Nanobody substitutions against a bacterial Nudix hydrolase domain-containing protein

The target is a bacterial Nudix hydrolase domain-containing protein.

Target sequence: MDCSFNTAEGRFNFRVGAIILHNDMLLMVRNSRDPYYYSVGGRVKMNESIEAAVIREVFEETRIVYEIDRLAFIHENFFTLHTNGQRYHELSFFFYMKPSNRTNFVGGSFTQDGIEESLEWLPLSDLVNLKVYPQFFASELLKPVAEIKHFVTFE

Starting nanobody binder, numbered sequentially along the chain: QLQLQESGPGLVKPSETLSLTCTVSGGSIIDRNYIWSWIRQPPGKGLEWIGHIFFTDLTDTNPSLENRVTISVDTSKNQFSLKLSSVTAADTAVYYCARKSVLLGSPDNGLYRGQGTLVTVSS

Co-folded model of the target and the binder:
């Protein structure tokens, strides 16, 4: 069961995302319907630590058990889906993962709506020219710091 | 208190399957906050990661071992096991099981390793 739920005031989503780097390339996800990239990750389950969640979500997409390097970002995002008017309060934790030499991922996956997803390696220098979520990856990943950074966004 | 105990045959013939079991006491193999690993050290060489398992069924293995590795869990006995097929003399090593916490900020680095067991591959 996901630790995410609907209320009269909108939906709360509790999520994790992984920052997986190889040769200045960032691993990201794209579905076949939408022209944007998003982080490897997903929703945290009830009674699951965010560390366990990010390892599980990365394994589901890559079939590799990546180890965590460190927590990098805490992100609160407040937005409304334009398609149905649903208000979201989204809390996300992003982790750098320790590198792996295995970088060739076979196949794709599907969303619950049957939309095909694929993994892509994107040069960090290209992120500013692409539609990527979260948007701050484009600047922050070029200048990594040791401290955890907290971002709040309204869309 | 946590204890990891490796067990299995100390001598394995070439081409056969090396089989080891790690018995966990003072902790739970189904705890989602831990990764459970097999590591080995050949004579006079450094440590080599064999593979690990997360939450009983999410397994990952060292690709240099060419798919000879199977890692499994027996939750009823609180054990996890290693099978290494088609062994040669190069697989002679001290084999260790280990537990690593996934939680950041653990005061103990989160790593705990068993005492190890020597497995010799010989005719």
């Amino acid at each position: 069961m996901d630790c995410s739920f609907n209320t009269a005031e909108g939906r709360f989503n509790f999520r994790v995302g992984a920052i997986i780097l190889h040769n200045d390339m960032l691993l990201m996800v794209r579905n076949s319907r939408d022209p944007y990239y998003y982080s490897v990750g997903g929703r945290v389950k009830m009674n699951e630590s965010i560390e366990a969640a990010v390892i599980r979500e990365v394994f589901e997409e890559t079939r590799i058990v990546y180890e965590i390097d460190r927590l990098a970002f805490i992100h609160e995002n407040f937005f409304t889906l334009h398609t149905n008017g649903q208000r979201y309060h989204e809390l996300s934790f992003f982790f750098y993962m320790k590198p792996s030499n295995r970088t060739n991922f076979v196949g794709g996956s599907f969303t619950q709506d049957g939309i095909e997803e694929s993994l892509e390696w994107l040069p960090l220098s290209d992120l500013v020219n692409l539609k990527v979520y979260p948007q701050f990856f484009a600047s922050e990943l070029l200048k990594p710091v040791a401290e955890i950074k907290h971002f709040v966004t309204f869309e | 208190q946590l204890q990891l105990q490796e067990s299995g045959p100390g001598l394995v013939k070439p081409s056969e399957t090396l089989s080891l079991t790690c018995t966990v006491s003072g902790g739970s193999i189904i705890d989602r906050n831990y990764i459970w690993s097999w590591i080995r050290q050949p004579p006079g060489k450094g440590l080599e990661w064999i593979g690990h398992i997360f939450f009983t069924d999410l397994t990952d293995t060292n690709p240099s071992l060419e798919n000879r590795v199977t890692i499994s869990v027996d939750t009823s006995k609180n054990q996890f096991s290693l099978k290494l097929s088609s062994v040669t003399a190069a697989d002679t090593a001290v084999y260790y099981c280990a537990r690593k916490s996934v939680l950041l900020g653990s005061p103990d680095n989160g790593l705990y390793r068993g005492q190890g067991t020597l497995v010799t591959v010989s005719s």

All structures and binding outcomes here come from computation, not from measurement.

Problem: Round 1 puts isoleucine in place of Leu58 in the binder's CDR2, where leucine rests against the target's Phe59. How does this compare with the start?

Solution: The variant is a poorer predicted binder, so the start remains the running best. The complex cannot be modelled reliably. Isoleucine branches closer to the backbone than leucine, which may hinder its reach toward the target.

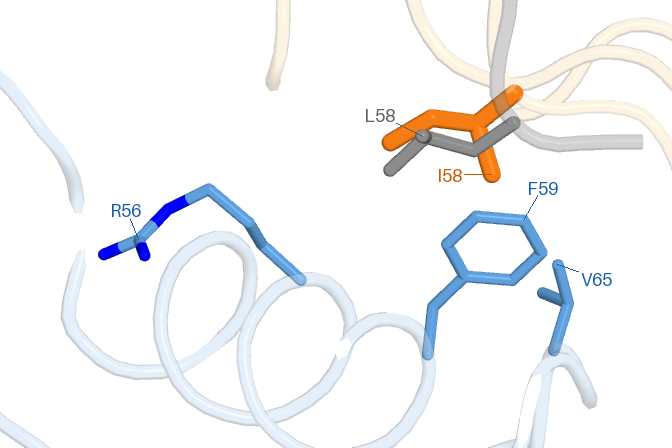
Isoleucine (orange) in place of binder Leu58 (gray), with target Arg56, Phe59 and Val65 in blue. In every panel, a dashed line is a polar contact in that particular model; the description keeps to bonds found in a majority of the models.

Problem: Round 2 tries phenylalanine in place of Leu104 in CDR3. The leucine lies against target Ile68, Arg70 and Phe95, while its backbone hydrogen-bonds to target Glu51. What follows?

Solution: A far poorer predicted binder results, with no dependable placement on the target. The rigid ring is probably too bulky for the space leucine fills.

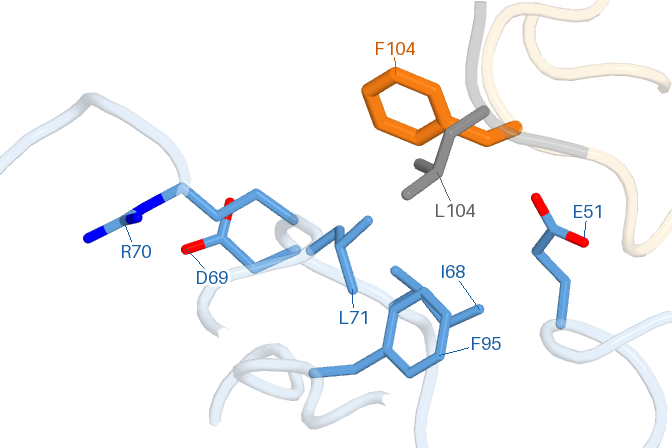
Phenylalanine in place of binder Leu104, with target Glu51, Ile68, Arg70 and Phe95.

Problem: Round 3 combines valine in place of His52 with tyrosine in place of Leu104. The CDR2 histidine touches target Val65, and the leucine sits by target Ile68 and Phe95. How does the pair fare?

Solution: It makes a far poorer predicted binder whose docking is uncertain. That fits a dislike of rings at binder position 104, although the valine may also contribute.

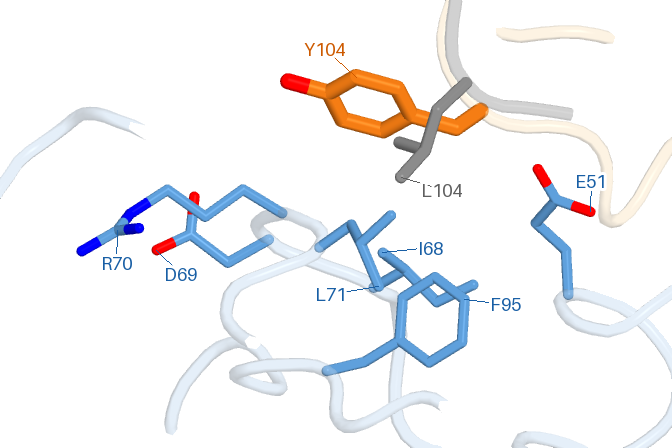
Tyrosine in place of binder Leu104, with target Glu51, Ile68, Arg70 and Phe95.

Problem: Round 4 puts leucine in place of Asp60 and alanine in place of Thr61, both in CDR2. The aspartate contacts target Ile64 and Val65, hydrogen-bonds to the latter's backbone and forms a salt bridge with target Arg102, which the threonine grazes. What is the effect?

Solution: This is a far poorer predicted binder, and its contacts cannot be trusted. Leucine's side chain can supply neither the salt bridge nor the hydrogen bond, a plausible cause that cannot be separated from the alanine's effect.

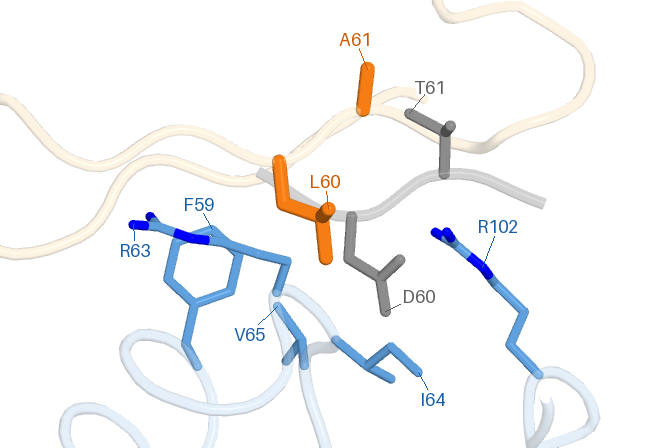
Leucine and alanine in place of binder Asp60 and Thr61, with target Ile64, Val65 and Arg102.

Problem: Round 5 changes the same neighbours of target Arg102, with phenylalanine in place of Asp60 and glutamate in place of Thr61. What happens?

Solution: Again the design is a far poorer predicted binder without a reliable docked structure. An acid one position along apparently cannot stand in for the aspartate, at least beside a bulky ring.

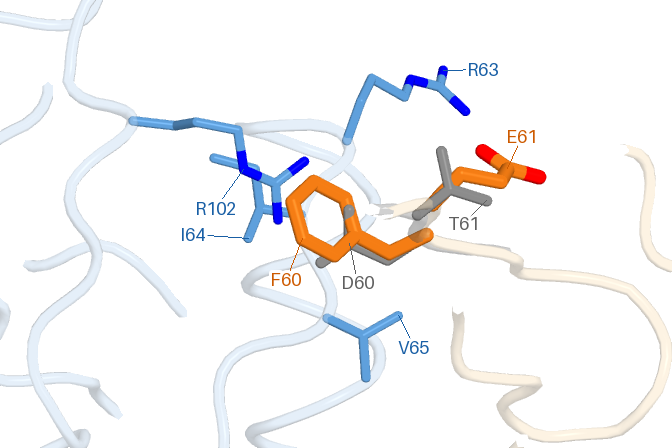
Phenylalanine and glutamate in place of binder Asp60 and Thr61, overlaid on the earlier design's pose, with target Ile64, Val65 and Arg102.

Problem: Round 6 puts isoleucine in place of both Thr61, which skims target Arg102, and Leu104, which meets target Ile68, Arg70 and Phe95. Where does this rank?

Solution: It is a poorer predicted binder than the start, and its position on the target is unclear. Leucine's exact shape may matter, but either substitution could be responsible.

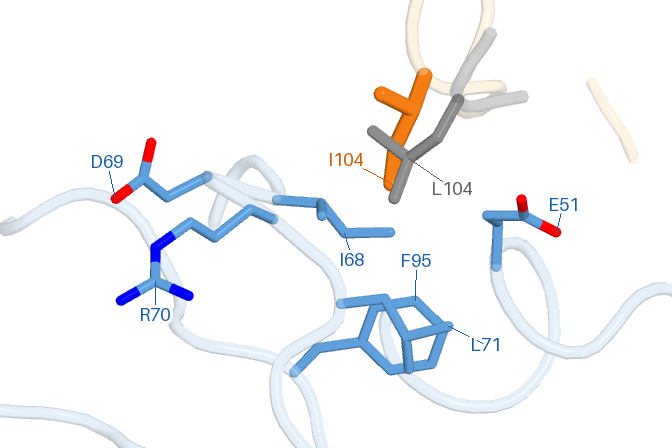
Isoleucine in place of binder Leu104, with target Glu51, Ile68, Arg70 and Phe95.

Problem: Round 7 tries methionine in place of Leu58, the CDR2 residue against target Phe59. What results?

Solution: The variant is a far better predicted binder and becomes the running best. Methionine touches both Phe59 and Arg56 on the target's helix, probably because its long, unbranched chain can lie along that surface. The gain comes even though binder Asp60 loses its hydrogen bond to target Val65.

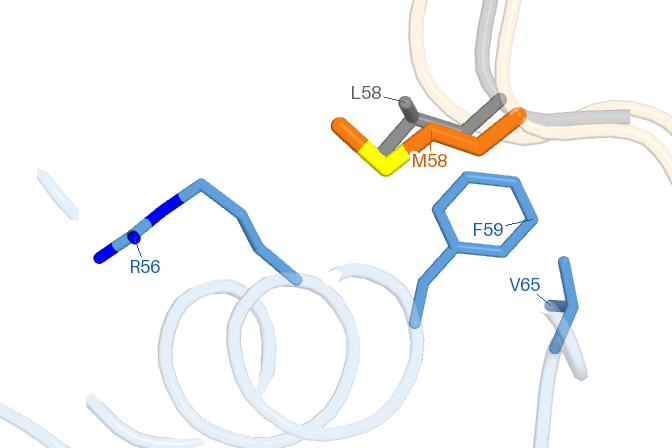
Methionine in place of binder Leu58, with target Arg56, Phe59 and Val65.

Problem: With Met58 carried forward, round 8 puts glycine in place of Ile35, a CDR1 residue in light contact with target Ile55, Val65 and Glu67. How does it do?

Solution: The outcome is a far poorer predicted binder. Glycine has no lasting contact with the target. Binder His52 loses its hold on target Val65, and binder Phe54 leaves target Arg56, although binder Val102 gains target Ala52. The isoleucine may brace neighbouring interface residues.

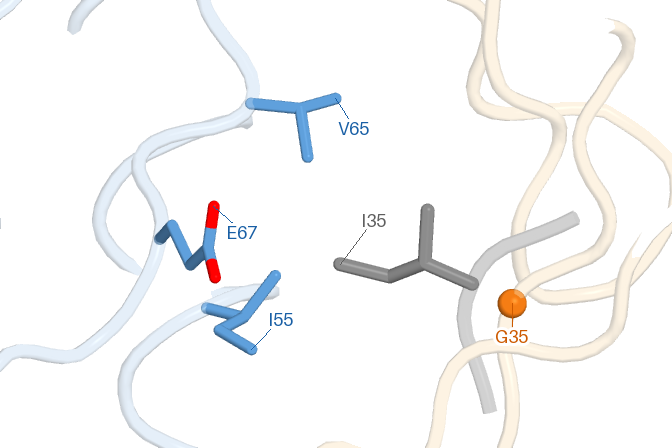
Glycine in place of binder Ile35, with target Ile55, Val65 and Glu67.

Problem: Round 9 places histidine in place of Lys100 in CDR3. The lysine forms a salt bridge with target Glu67 but lies near the like charge of target Lys98. What is the net effect?

Solution: Histidine gives a poorer predicted binder. Shorter and mostly uncharged, it does not consistently reach the target, suggesting that the salt bridge outweighs the repulsion.

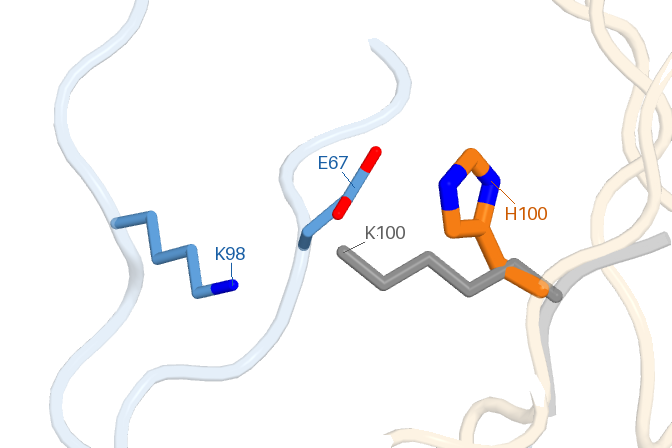
Histidine in place of binder Lys100, with target Glu67 and Lys98.

Problem: Round 10 tries phenylalanine in place of Asp57, a CDR2 residue that brushes target Phe59. How does it compare?

Solution: It is a far poorer predicted binder. The ring finds no stable partner on the target, and the hydrogen bond to the backbone of target Val65 passes from binder His52 to binder Asp60. These contacts do not explain so large a drop.

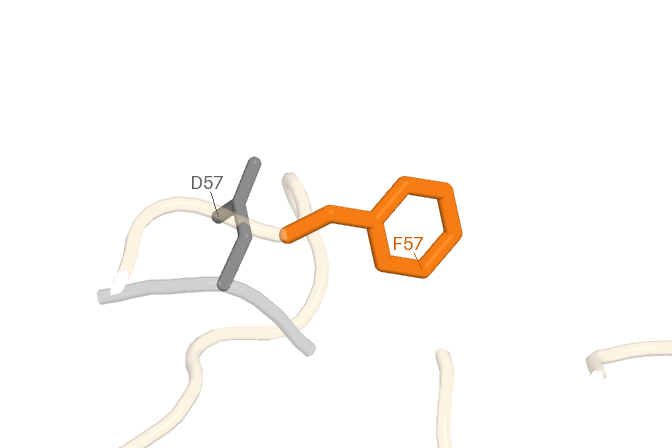
Phenylalanine in place of binder Asp57.

Problem: Round 11 pairs glycine in place of Asn33 with asparagine in place of Phe54. In CDR1, Asn33 hydrogen-bonds to target Ser49, and in CDR2, Phe54 covers target Ala52, Ile55, Arg56 and Val65. What follows?

Solution: Together they yield a far poorer predicted binder that cannot be placed with confidence. Losing either the hydrogen-bonding side chain or the ring over this largely nonpolar patch could account for it.

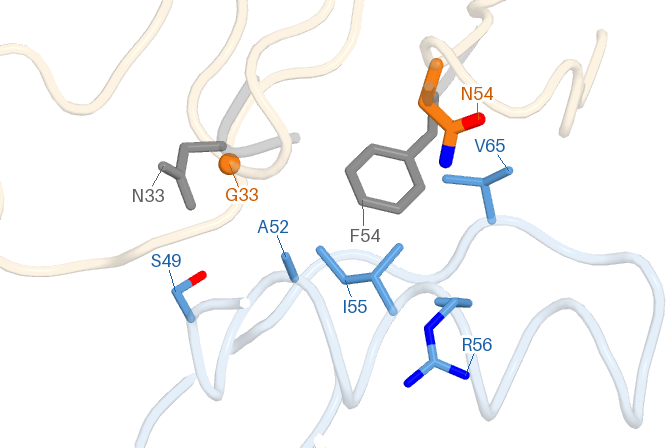
Asparagine in place of binder Phe54 and glycine in place of Asn33, overlaid on the earlier design's pose, with target Ser49, Ala52, Ile55 and Arg56.

Problem: Round 12 puts methionine in place of that same Phe54, and isoleucine in place of Leu103, which leans on target Glu51 from CDR3. How does the design fare?

Solution: It is a poorer predicted binder. Isoleucine keeps the contact with target Glu51, but methionine holds only target Ala52 and Ile55, while binder Phe55 now meets target Ala52 and Arg56. Reduced coverage at position 54 is a likely cause, though neither substitution is tested alone.

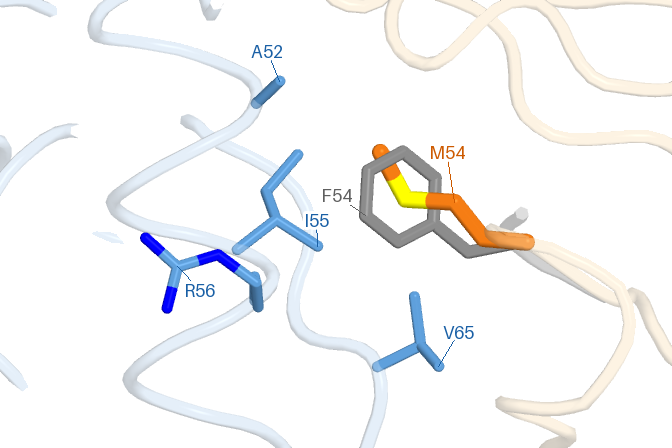
Methionine in place of binder Phe54, with target Ala52, Ile55, Arg56 and Val65.

Problem: Round 13 combines isoleucine in place of His52 with arginine in place of Asn109. The histidine touches target Val65 and hydrogen-bonds to its backbone, while the CDR3 asparagine has no regular target partner. What happens?

Solution: A better predicted binder emerges, and both substitutions join the running best. Isoleucine stays against target Val65, whose backbone bonds to binder Asp60 again. Arginine hydrogen-bonds to the backbone of target Ile68, despite the nearby positive charge of target Lys98. Nonpolar packing and longer reach may both help, but their shares are unknown.

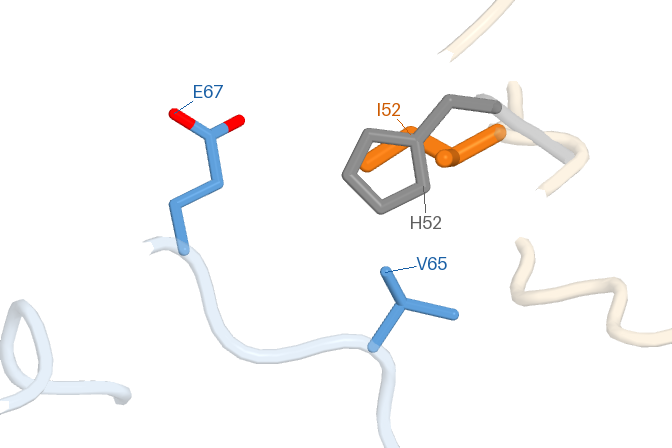
Isoleucine in place of binder His52, with target Val65 and Glu67.

Problem: Round 14 puts valine in place of Arg109, which bonds to target Ile68 near target Lys98. What is the effect?

Solution: Valine makes a far poorer predicted binder, so arginine stays. The short side chain keeps no hold on the target, and binder Asp60 loses its hydrogen bond to target Val65. Arginine's bond may help steady the wider interface.

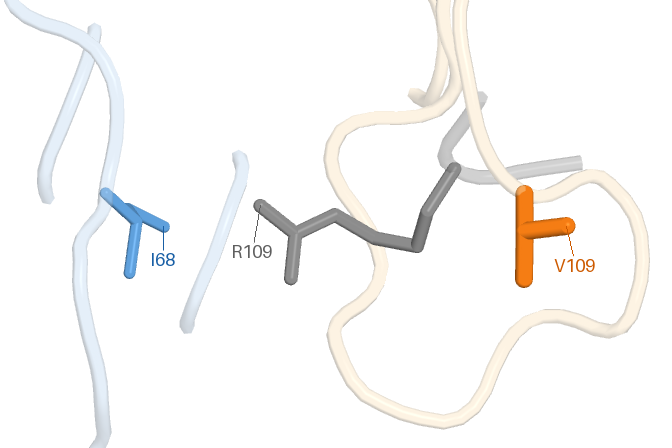
Valine in place of binder Arg109, with target Ile68.

Problem: Round 15 tries glycine in place of Arg32, a CDR1 residue making glancing contact with target Met46, Glu48 and Ala52. Where does it rank?

Solution: This variant is a far poorer predicted binder, with no trustworthy model of the complex. Such faint contacts hardly explain the loss, though glycine might loosen the loop.

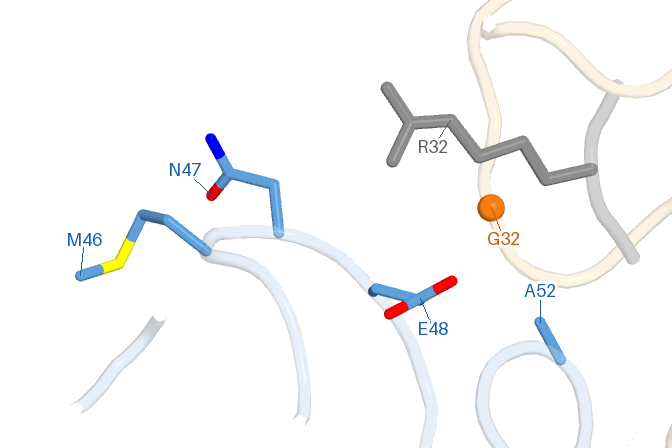
Glycine in place of binder Arg32, with target Met46, Asn47, Glu48 and Ala52.

Problem: Round 16 puts glycine in place of Phe55, a CDR2 residue that does not persistently touch the target. What results?

Solution: The design is a better predicted binder and becomes the running best. Glycine does not engage the target either, so contacts offer no explanation. It may let the loop turn more easily beside binder Phe54.

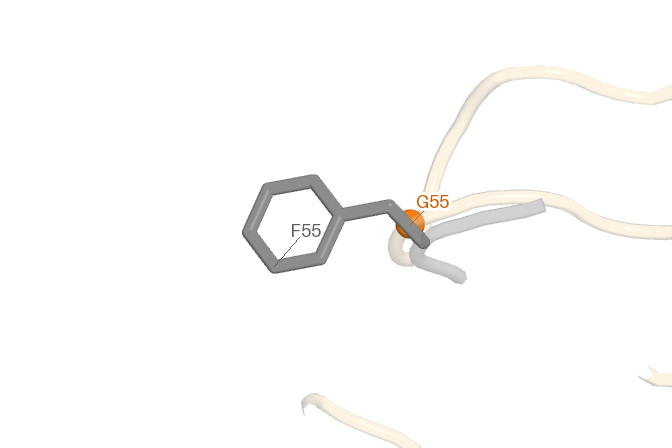
Glycine in place of binder Phe55.

The overall best carries Ile52, Gly55, Met58 and Arg109. It is a far better predicted binder than the start, with a confidently modelled interface.

Final sequence: QLQLQESGPGLVKPSETLSLTCTVSGGSIIDRNYIWSWIRQPPGKGLEWIGIIFGTDMTDTNPSLENRVTISVDTSKNQFSLKLSSVTAADTAVYYCARKSVLLGSPDRGLYRGQGTLVTVSS

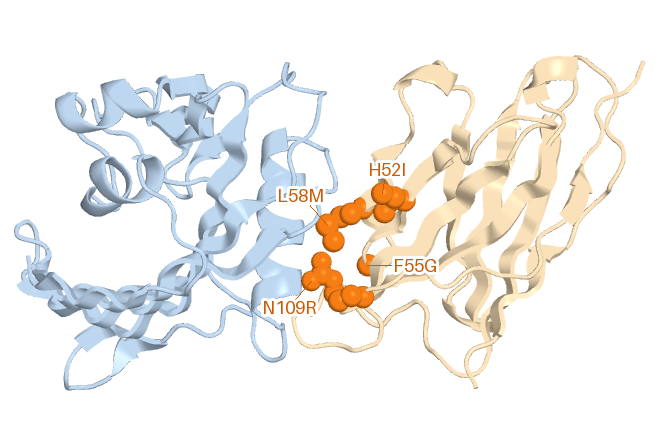
The final complex, with the target pale blue, the binder pale orange and the side chains that differ from the start as orange spheres.

Along the target helix bearing Ala52, Ile55, Arg56 and Phe59, the predictions favor nonpolar binder side chains of particular shapes: flexible methionine at 58 and, probably, an aromatic ring at 54. Binder Val102 and Leu103 cover target Glu51, and leucine is the preferred residue among those tried at 104, where it meets target Ile68, Arg70, Leu71 and Phe95. Binder Ile52 rests on target Val65.

Around that packing, the predictions favor polar groups that reach a partner: binder Lys100 for target Glu67, and binder Arg109 for the backbone of target Ile68. Binder Asp60, paired with target Arg102 and Val65, and binder Asn33, paired with target Ser49, also appear worth keeping, though each is changed only alongside another substitution.

The predictions disfavor rings at binder positions 57 and 104, isoleucine at 58, and the pairs of substitutions that make 60 nonpolar. They favor glycine at 55 but not at 32 or 35, so light contact with the target does not by itself make a side chain dispensable.